# Shaping an antibody Fv against a holin

The target is a holin, possibly just one domain of the full protein. The site is an exposed loop and the short helix leading into it, together with a nearby histidine-rich patch.

Target sequence: MARHEWSRLYKTAAWRRLREYQLSLQPLCEFCLRTEDVTAADIVDHIKAHKGDLELFHDPSNLQSLCKHHHDSAKR

Starting antibody Fv: VH: QVQLVQSGAEVKKPGASVKVSCKASGYDILDKILHWVRQAPGQGLEWIGKIYPEDGDAHFNQKFEDRATLTVDRSTSTVYMELSSLRSEDTAVYYCAKFGLLKKTYWGQGTTVTVSS VL: DIQMTQSPSSLSASVGDRVTITCRTSGNIGSLLAWYQQKPGKAPKLLIYNANSLADAVPSRFSGSGSGTDYTLTISSLQPEDFATYYCQHYWSEERTFGGGTKVEIK

The predicted pose of the binder on its target:
């Protein structure tokens, strides 16, 4: 995925705080919930691809909580 | 109203395979995560694995990863659990289950698999 | 994966007794824990989800408590129909693990 092009953004303290904030609001995998099952989220991902746009990258409303399976399957 | 109906009892010899079916009525099973659980006589519940509806992929208990397969037949809305290289300790009742969003769970009636020489 | 240690493995009690069953986990599961009741020859029935929430149509004498790694199922006044085996289960990870079970026998 294009995430490797912007990997430095994901290594910032700002991102770590944003990830922790999202997980505090939604600790469960959102795609598991849509398929009527419950699993803790492990990954925070962007709903809309940010493509390096810093406003879209840091927008808390553009985040979702996923388990590893759903993150890897790209079901967002 | 949701009902999970499993295939009938099986008797197998060691080294064989068994394939248990689970069919839903009252909703589309192919849109939901489905689990498999077994219970040996006089023993506790043991989770086998689950199948994801979006891609048909599965995640297994490590104990079963090399012997278990979950598949789906979309034309009949049926999920199958296959266990190969059977041993006597695989004798158990096998359940399919939908755990859902936690307020209610749905279980098949169970399928008895007996492995004996 | 998270290991589940359930205790006791069995107990005997009289109708009306308060019964307590515990489930300890090898790691924090964020209260993502369910309790099931199973009677002989039947599939398990959900009693409690999210550690302390009562499932549909479950009598209020059943309650759950705990957090982190220590969880408890309580039956406040045991009834004859509560003779069963009880299991805890976590859903913290993509794998699901059941406790070993607690058989409750009525004296």
């Amino acid at each position: 995925m294009a995430r490797h092009e912007w990997s430095r953004l994901y290594k910032t303290a700002a991102w770590r705080r944003l990830r922790e904030y999202q997980l505090s609001l939604q600790p469960l995998c959102e795609f598991c919930l849509r398929t009527e099952d419950v699993t803790a989220a492990d990954i925070v991902d962007h709903i809309k691809a940010h493509k390096g746009d810093l406003e879209l990258f840091h927008d808390p409303s553009n985040l979702q909580s996923l388990c590893k399976h759903h993150h890897d399957s790209a079901k967002r | 109203q949701v009902q999970l109906v499993q295939s009938g009892a099986e008797v197998k010899k060691p080294g064989a395979s068994v394939k248990v079916s689970c069919k839903a009525s009252g909703y589309d099973i192919l849109d939901k995560i489905l689990h498999w659980v077994r219970q040996a006589p006089g023993q506790g519940l043991e989770w086998i694995g689950k199948i994801y509806p979006e891609d048909g992929d599965a995640h297994f208990n490590q104990k079963f990863e090399d012997r278990a397969t979950l598949t789906v037949d979309r034309s009949t809305s049926t999920v199958y659990m296959e266990l190969s290289s059977l041993r006597s300790e695989d004798t158990a009742v096998y359940y399919c289950a939908k755990f859902g969003l936690l307020k209610k769970t749905y279980w098949g009636q169970g399928t008895t698999v007996t492995v004996s020489s | 994966d998270i290991q589940m240690t359930q205790s006791p493995s069995s107990l005997s009690a009289s109708v009306g007794d308060r019964v307590t069953i515990t489930c300890r986990t090898s790691g924090n599961i964020g209260s993502l824990l369910a309790w099931y009741q199973q009677k002989p020859g039947k599939a398990p029935k959900l009693l409690i989800y999210n550690a302390n929430s009562l499932a549909d149509a479950v009598p209020s004498r059943f309650s759950g408590s705990g957090s982190g790694t220590d969880y408890t199922l309580t039956i406040s006044s045991l009834q004859p129909e509560d003779f069963a085996t009880y299991y805890c289960q976590h859903y913290w990870s993509e794998e699901r693990t059941f406790g070993g079970g607690t058989k409750v026998e009525i004296k």

All structures and binding changes here are a computer model's predictions, not laboratory observations. Numbering is sequential along each chain. Antibody residues carry the prefix VH or VL, and unprefixed residues belong to the target. Each mutant is made from, and compared with, the best design so far, called the parent.

## The aromatic residues and CDR-H1

What happens when VH Y52->D is combined with VL Y91->F? The VH tyrosine rests against the target's H69 and H70, and the VL tyrosine against V38. Predicted binding is greatly reduced, and the model cannot place the antibody reliably. Trading a broad ring for a carboxylate near an acidic loop is the more drastic change, but this pair cannot separate the two effects.

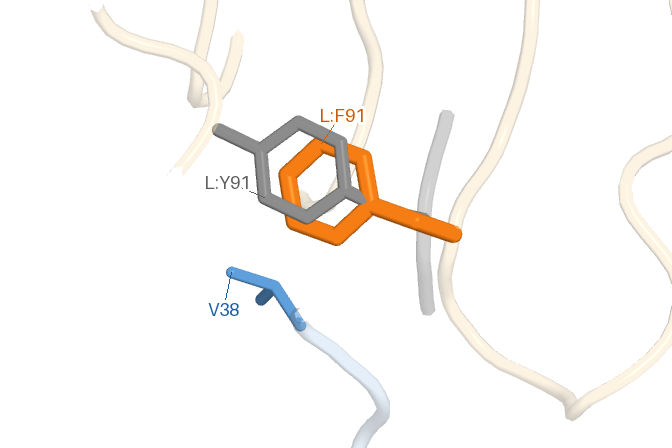
VL Y91->F beside target V38, with the old side chain gray, the new one orange and target residues blue. In every panel, a dashed line is a polar contact in that particular model; the text goes by what most predictions agree on, which may be fewer bonds.

How does VH F99->A fare? This CDR-H3 phenylalanine only grazes E36 and D37. The mutant is far less likely to bind, by the model, and has no dependable pose. Such faint contacts do not explain the loss, so the ring may instead support the shape of CDR-H3.

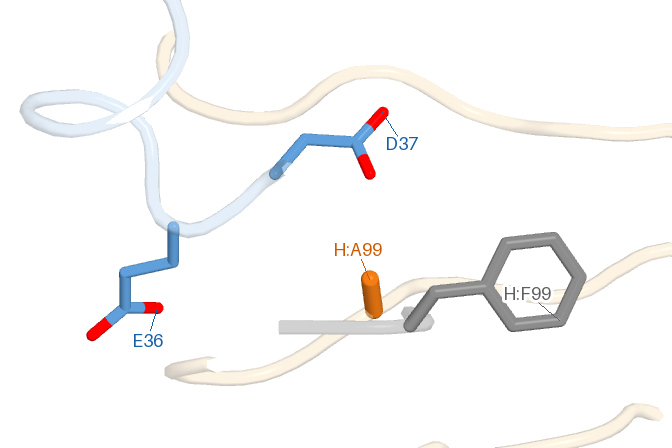
VH F99->A near target E36 and D37.

What does VH I33->Q do? The isoleucine lies against C32, T35 and D37, and its backbone hydrogen-bonds to that of T35. Predicted binding is weaker. Glutamine forms hydrogen bonds with D37 and T39, but the backbone link to T35 disappears, as do the VH K32 salt bridge to E36 and the VH H35 bond to D37. The longer side chain probably disturbs the fit of CDR-H1.

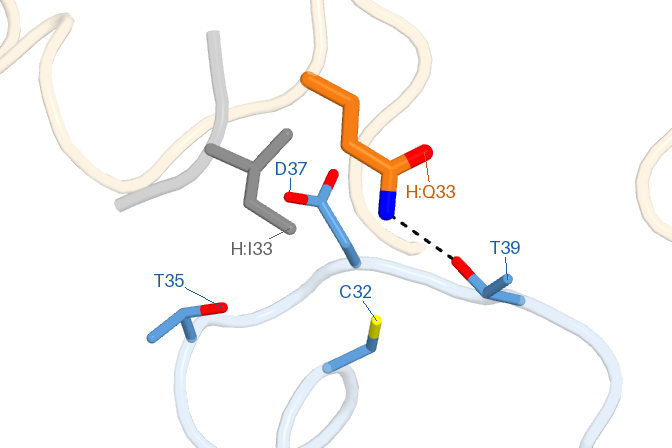
VH I33->Q with target C32, T35, D37 and T39.

## CDR-L3 and the middle of the target loop

What follows from VL R96->K? The arginine forms a salt bridge with D37 and a hydrogen bond to the V38 backbone. Predicted binding is improved, and this mutant becomes the parent. Lysine keeps both interactions and adds a hydrogen bond to T39, suggesting that its compact charged tip fits better among these oxygens.

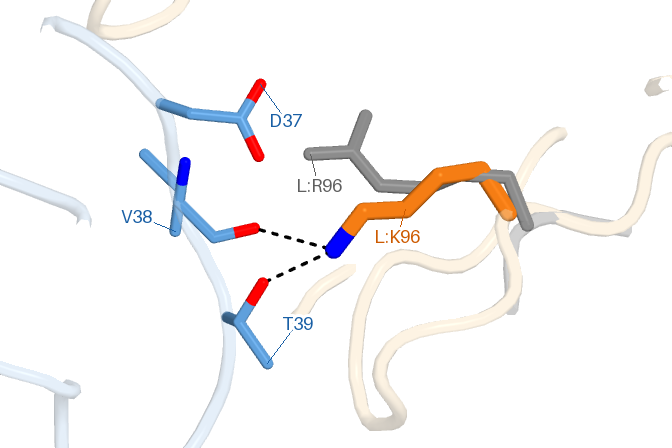
VL R96->K with target D37, V38 and T39.

What about VH L102->A together with VL W92->K? The leucine covers V38, while the tryptophan sits against A40 and shares a backbone hydrogen bond with it. The modelled interface deteriorates sharply, leaving no trustworthy pose. Both substitutions remove nonpolar surface beside the target loop, and either or both could be responsible.

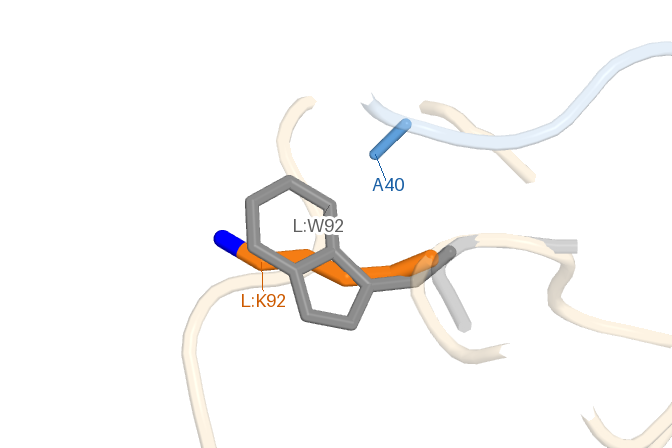
VL W92->K near target A40, overlaid on the parent's pose.

How does VL Y91->F behave alongside VL W92->R? The old rings contact V38 and A40, respectively. Predicted binding is stronger, and both substitutions are carried forward. Phenylalanine still meets V38, and arginine preserves the packing and backbone bond at A40 while reaching D42 for a salt bridge, although VL E94 loses its contacts with C67 and the H69 backbone. The new charge pair is a plausible source of the gain, but it is not tested alone.

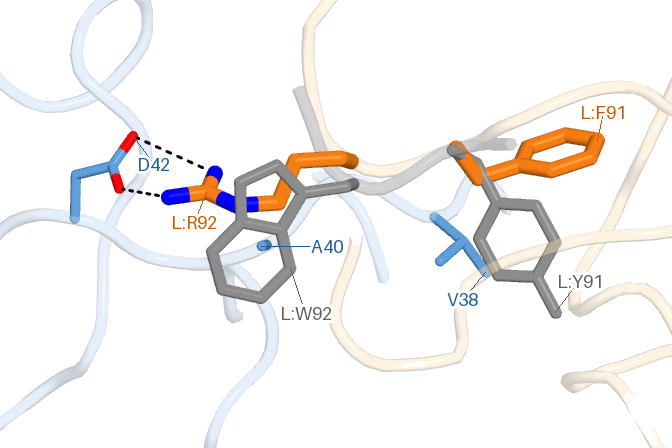
VL W92->R and VL Y91->F with target V38, A40 and D42.

What is the effect of VL K96->L? In this parent, the lysine hydrogen-bonds to T39 and the V38 backbone. Predicted binding is much weaker, and no reliable pose emerges. Leucine has neither a charge nor a side-chain donor, so it probably leaves this polar stretch without a partner.

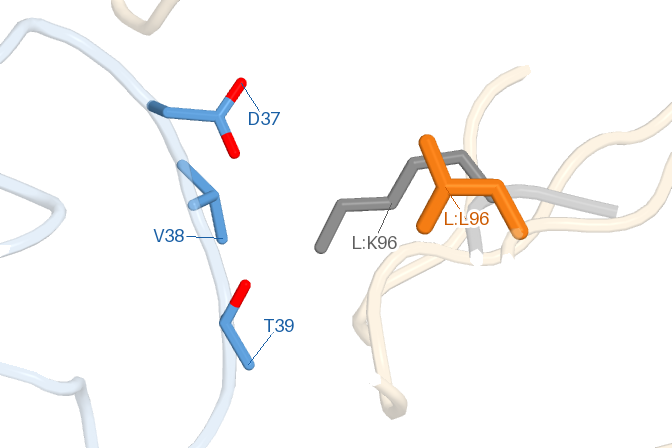
VL K96->L with target D37, V38 and T39, overlaid on the parent's pose.

## Along the loop from T35 to D42

What comes of pairing VH I33->T with VL E94->H? The isoleucine contacts T35 and D37 and has its backbone bond to T35, while the glutamate merely brushes T39 and H69. The modelled interface improves, making this the new parent. Threonine keeps the backbone bond and adds a hydrogen bond to T35, and histidine settles against T39 and H69. Nearby, VH K50 gains a salt bridge to D37, VH H35 loses its bond to that residue, and VH Y52 trades H69 for T35. A short polar side chain and the removal of a negative charge may both contribute.

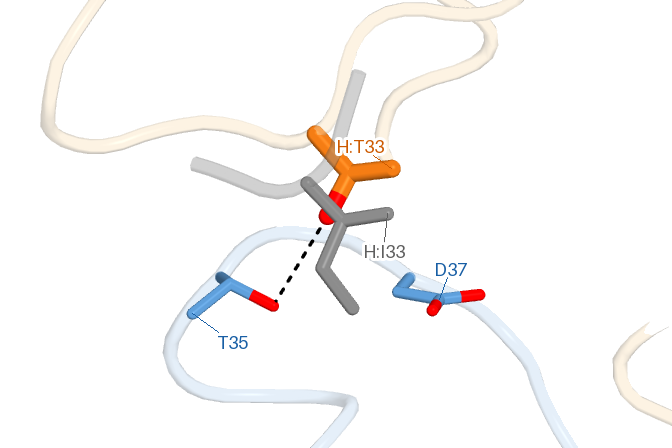
VH I33->T with target T35 and D37.

What does VH L102->G change? The leucine lies against V38. The substitution is predicted to be harmful. Glycine makes no lasting contact with the target, and VH Y52 shifts from T35 to D37. The likely cost is lost nonpolar cover for V38, perhaps along with a floppier CDR-H3.

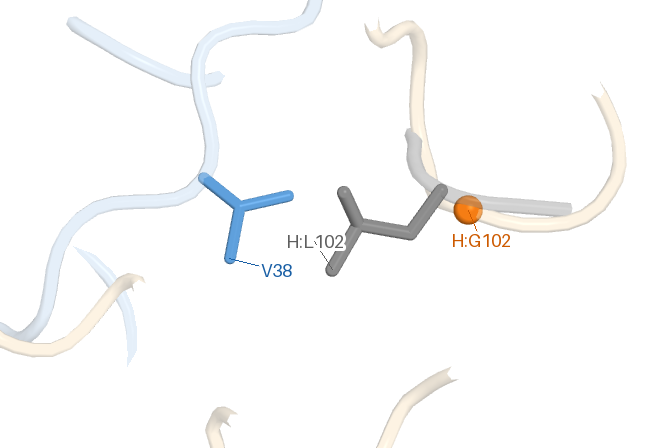
VH L102->G beside target V38.

How does the interface respond to VL K96->N? Here the lysine engages D37 by charge, and T39 and the V38 backbone by hydrogen bonds. Predicted binding is greatly reduced, with no credible pose. Asparagine can donate hydrogen bonds but is short and neutral, so polarity alone seems insufficient.

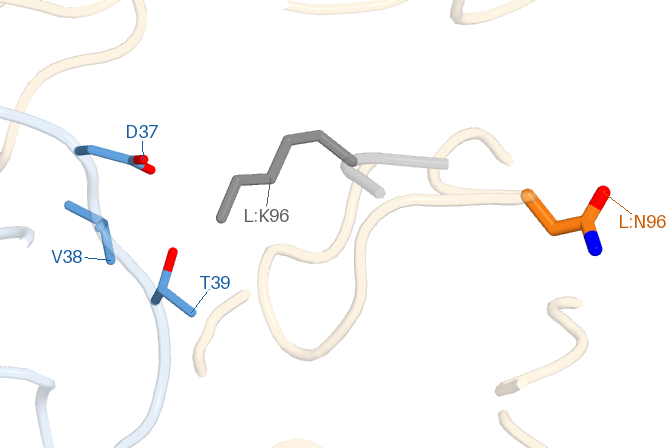
VL K96->N with target D37, V38 and T39, overlaid on the parent's pose.

And VL F91->P with VL R92->S? The phenylalanine contacts V38, and the arginine holds A40 and pairs with D42. This mutant is much less likely to bind, by the model, and its pose shifts. Proline still meets V38 and picks up a backbone bond to A40, but serine only skims T39 and A40. The D42 salt bridge is gone, as is the hydrogen bond from VH D57 to H69. Lost charge pairing and a reshaped CDR-L3 could both matter.

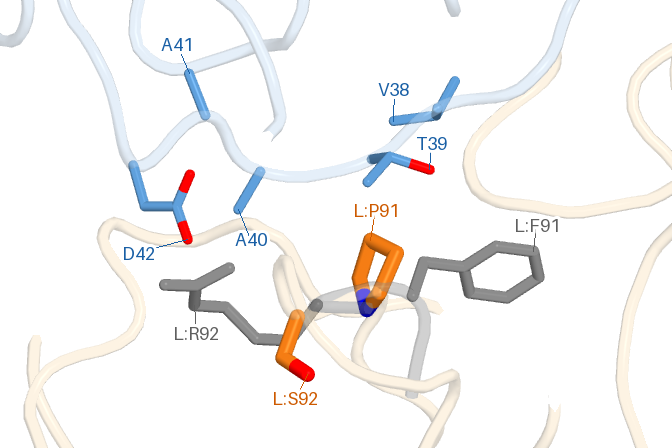
VL F91->P and VL R92->S with target residues V38 through D42.

## The H69 patch and the loop's flanks

What do VH D31->Y and VH D57->L do together? The first aspartate is in faint contact with R34 and T35, and the second hydrogen-bonds to H69. Predicted binding is reduced. Tyrosine remains peripheral, leucine hardly reaches H69, and VH Y52 moves from T35 to D37. Neither larger side chain appears to gain useful packing in return for the lost bond.

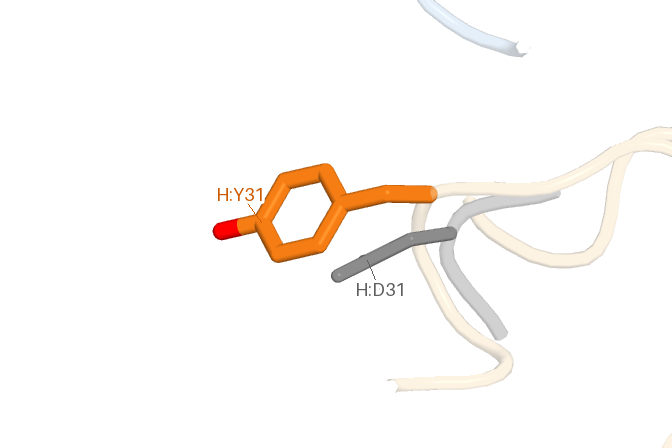
VH D31->Y, with no target residue close enough to be drawn.

What results from VL R92->K plus VL K96->Q? The arginine contacts A40 and D42, and the lysine engages D37, V38 and T39. The modelled interface deteriorates severely, and the antibody's position becomes uncertain. Glutamine is another neutral residue at VL 96, which fits a need for positive charge there. Lysine at VL 92 may share the blame, since it is never tested alone.

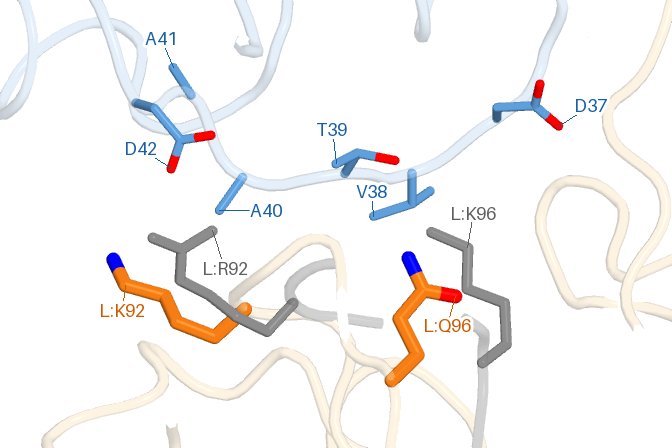
VL R92->K and VL K96->Q with target residues D37 through D42.

How does VH Y52->D fare when paired with VL H94->G? The tyrosine now rests on T35, and the histidine on T39 and H69. Predicted binding is far weaker, without a convincing pose. Two rings are removed, and a negative charge arrives near D37. Both mutants carrying VH Y52->D fare very poorly, which makes it suspect, though neither isolates it.

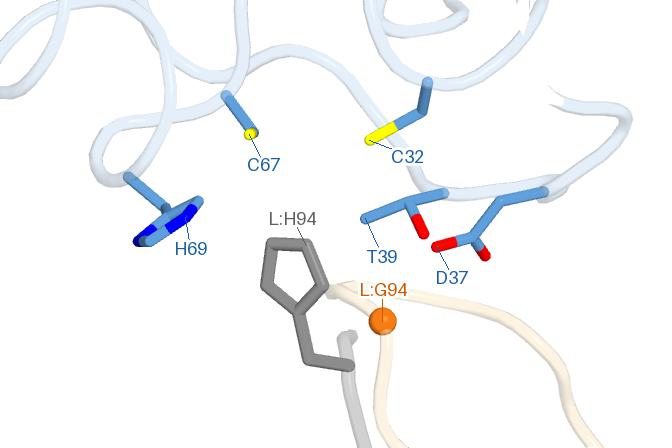
VL H94->G with target C32, D37, T39, C67 and H69, overlaid on the parent's pose.

What about VH D31->N with VL H94->L? The aspartate just grazes R34 and T35, while the histidine lies against T39 and H69. The pair is predicted to be harmful. Asparagine stays marginal, and leucine contacts C67 and H69 but leaves T39. VH K32 gains a salt bridge to E36, and VH Y52 moves to H69 and H70, but VH K50 loses its packing on D37 and VH D57 its bond to H69. Histidine may suit this partly polar spot better, although the VH substitution could also contribute.

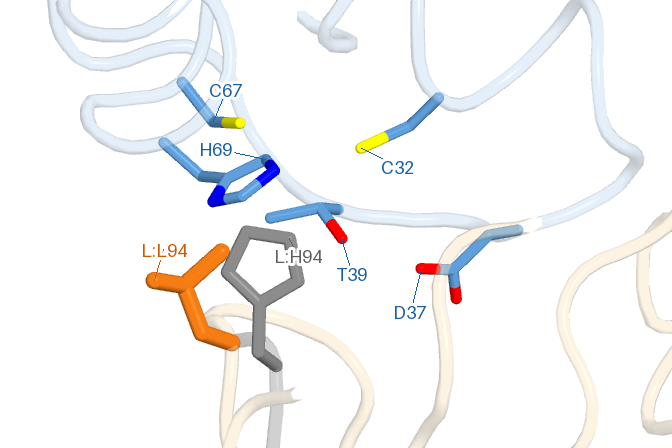
VL H94->L with target C32, D37, T39, C67 and H69.

What is the outcome of VH L101->Y with VL S93->D? The leucine sits against E36, and the serine lightly touches T39. Predicted binding is weaker. Tyrosine reaches L33 as well as E36, aspartate remains marginal, and VH Y52 again swaps T35 for D37. The contacts offer no clear explanation, though the acidic target loop may repel the added carboxylate.

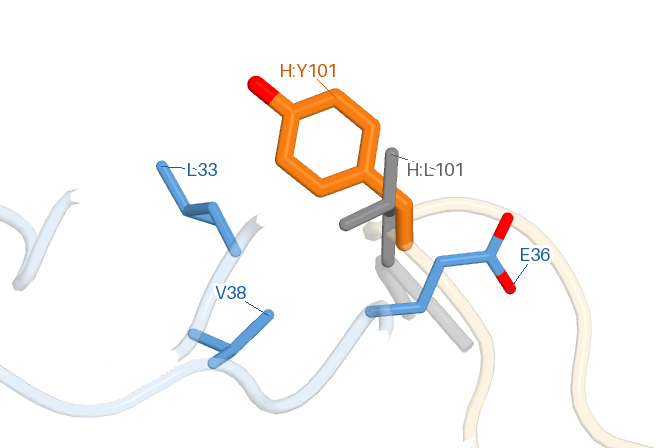
VH L101->Y with target L33, E36 and V38.

What happens with VH D57->N and VL S93->N? The aspartate hydrogen-bonds to H69, and the serine is barely within reach of T39. Predicted binding is essentially unchanged, so the parent is kept. Each asparagine makes only glancing contact, with H69 and T39 respectively. The H69 hydrogen bond therefore looks dispensable, and may not explain the earlier losses it accompanied.

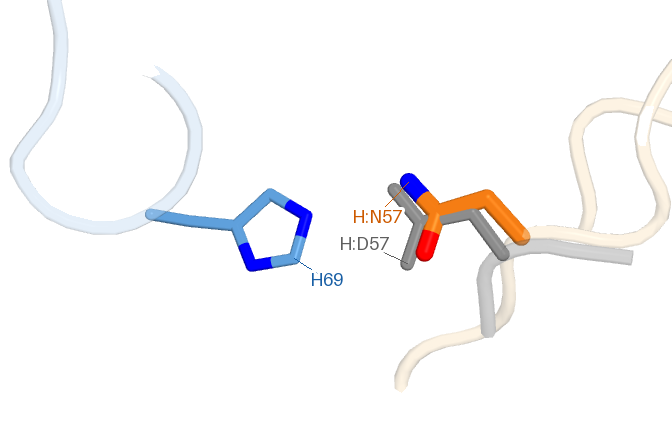
VH D57->N beside target H69.

## The interface as a whole

The best design carries VH I33->T and VL Y91->F, W92->R, E94->H and R96->K. Its predicted binding is much stronger than that of the starting Fv, and the model is confident in its interface.

Final Fv: VH: QVQLVQSGAEVKKPGASVKVSCKASGYDILDKTLHWVRQAPGQGLEWIGKIYPEDGDAHFNQKFEDRATLTVDRSTSTVYMELSSLRSEDTAVYYCAKFGLLKKTYWGQGTTVTVSS VL: DIQMTQSPSSLSASVGDRVTITCRTSGNIGSLLAWYQQKPGKAPKLLIYNANSLADAVPSRFSGSGSGTDYTLTISSLQPEDFATYYCQHFRSHEKTFGGGTKVEIK

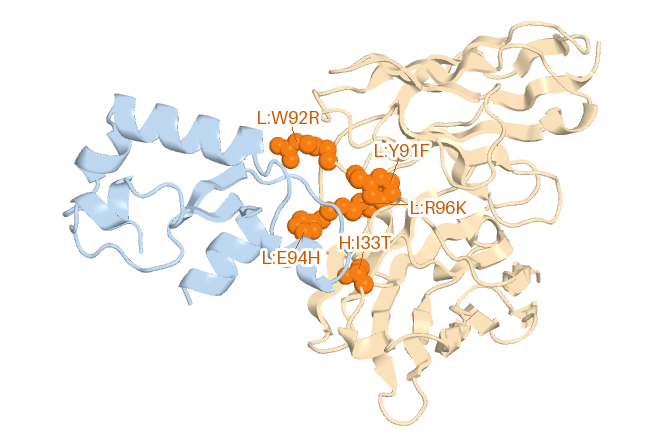
The final complex, with the target pale blue, the antibody pale orange and the side chains that differ from the start shown as orange spheres.

The predictions favor a binder that follows the target loop from T35 to D42 and meets its acidic residues with positive charge. The clearest preference is at VL 96, where lysine ties together D37, V38 and T39. Arginine serves less well there, and every neutral replacement tried comes with a large predicted loss. VH K50 also pairs with D37, VH K98 with E36, and VL R92 with D42.

Between these charges, the model favors nonpolar cover for V38 from VH L102 and VL F91, and backbone hydrogen bonds from VH 33 to T35 and from VL 92 to A40. The best design has a short threonine at VH 33 and a histidine at VL 94 against T39 and H69, though these are supported only as a pair. The neighboring VH 57 and VL 93 appear to tolerate asparagine.

The predictions argue against removing the charge at VL 96, putting a long glutamine at VH 33, stripping the side chain from VH 102, or shrinking VH F99, despite how little it touches the target. On less direct evidence, they also favor keeping the ring at VH 52, leaving proline out of VL 91 and adding no acidic side chains near the target loop.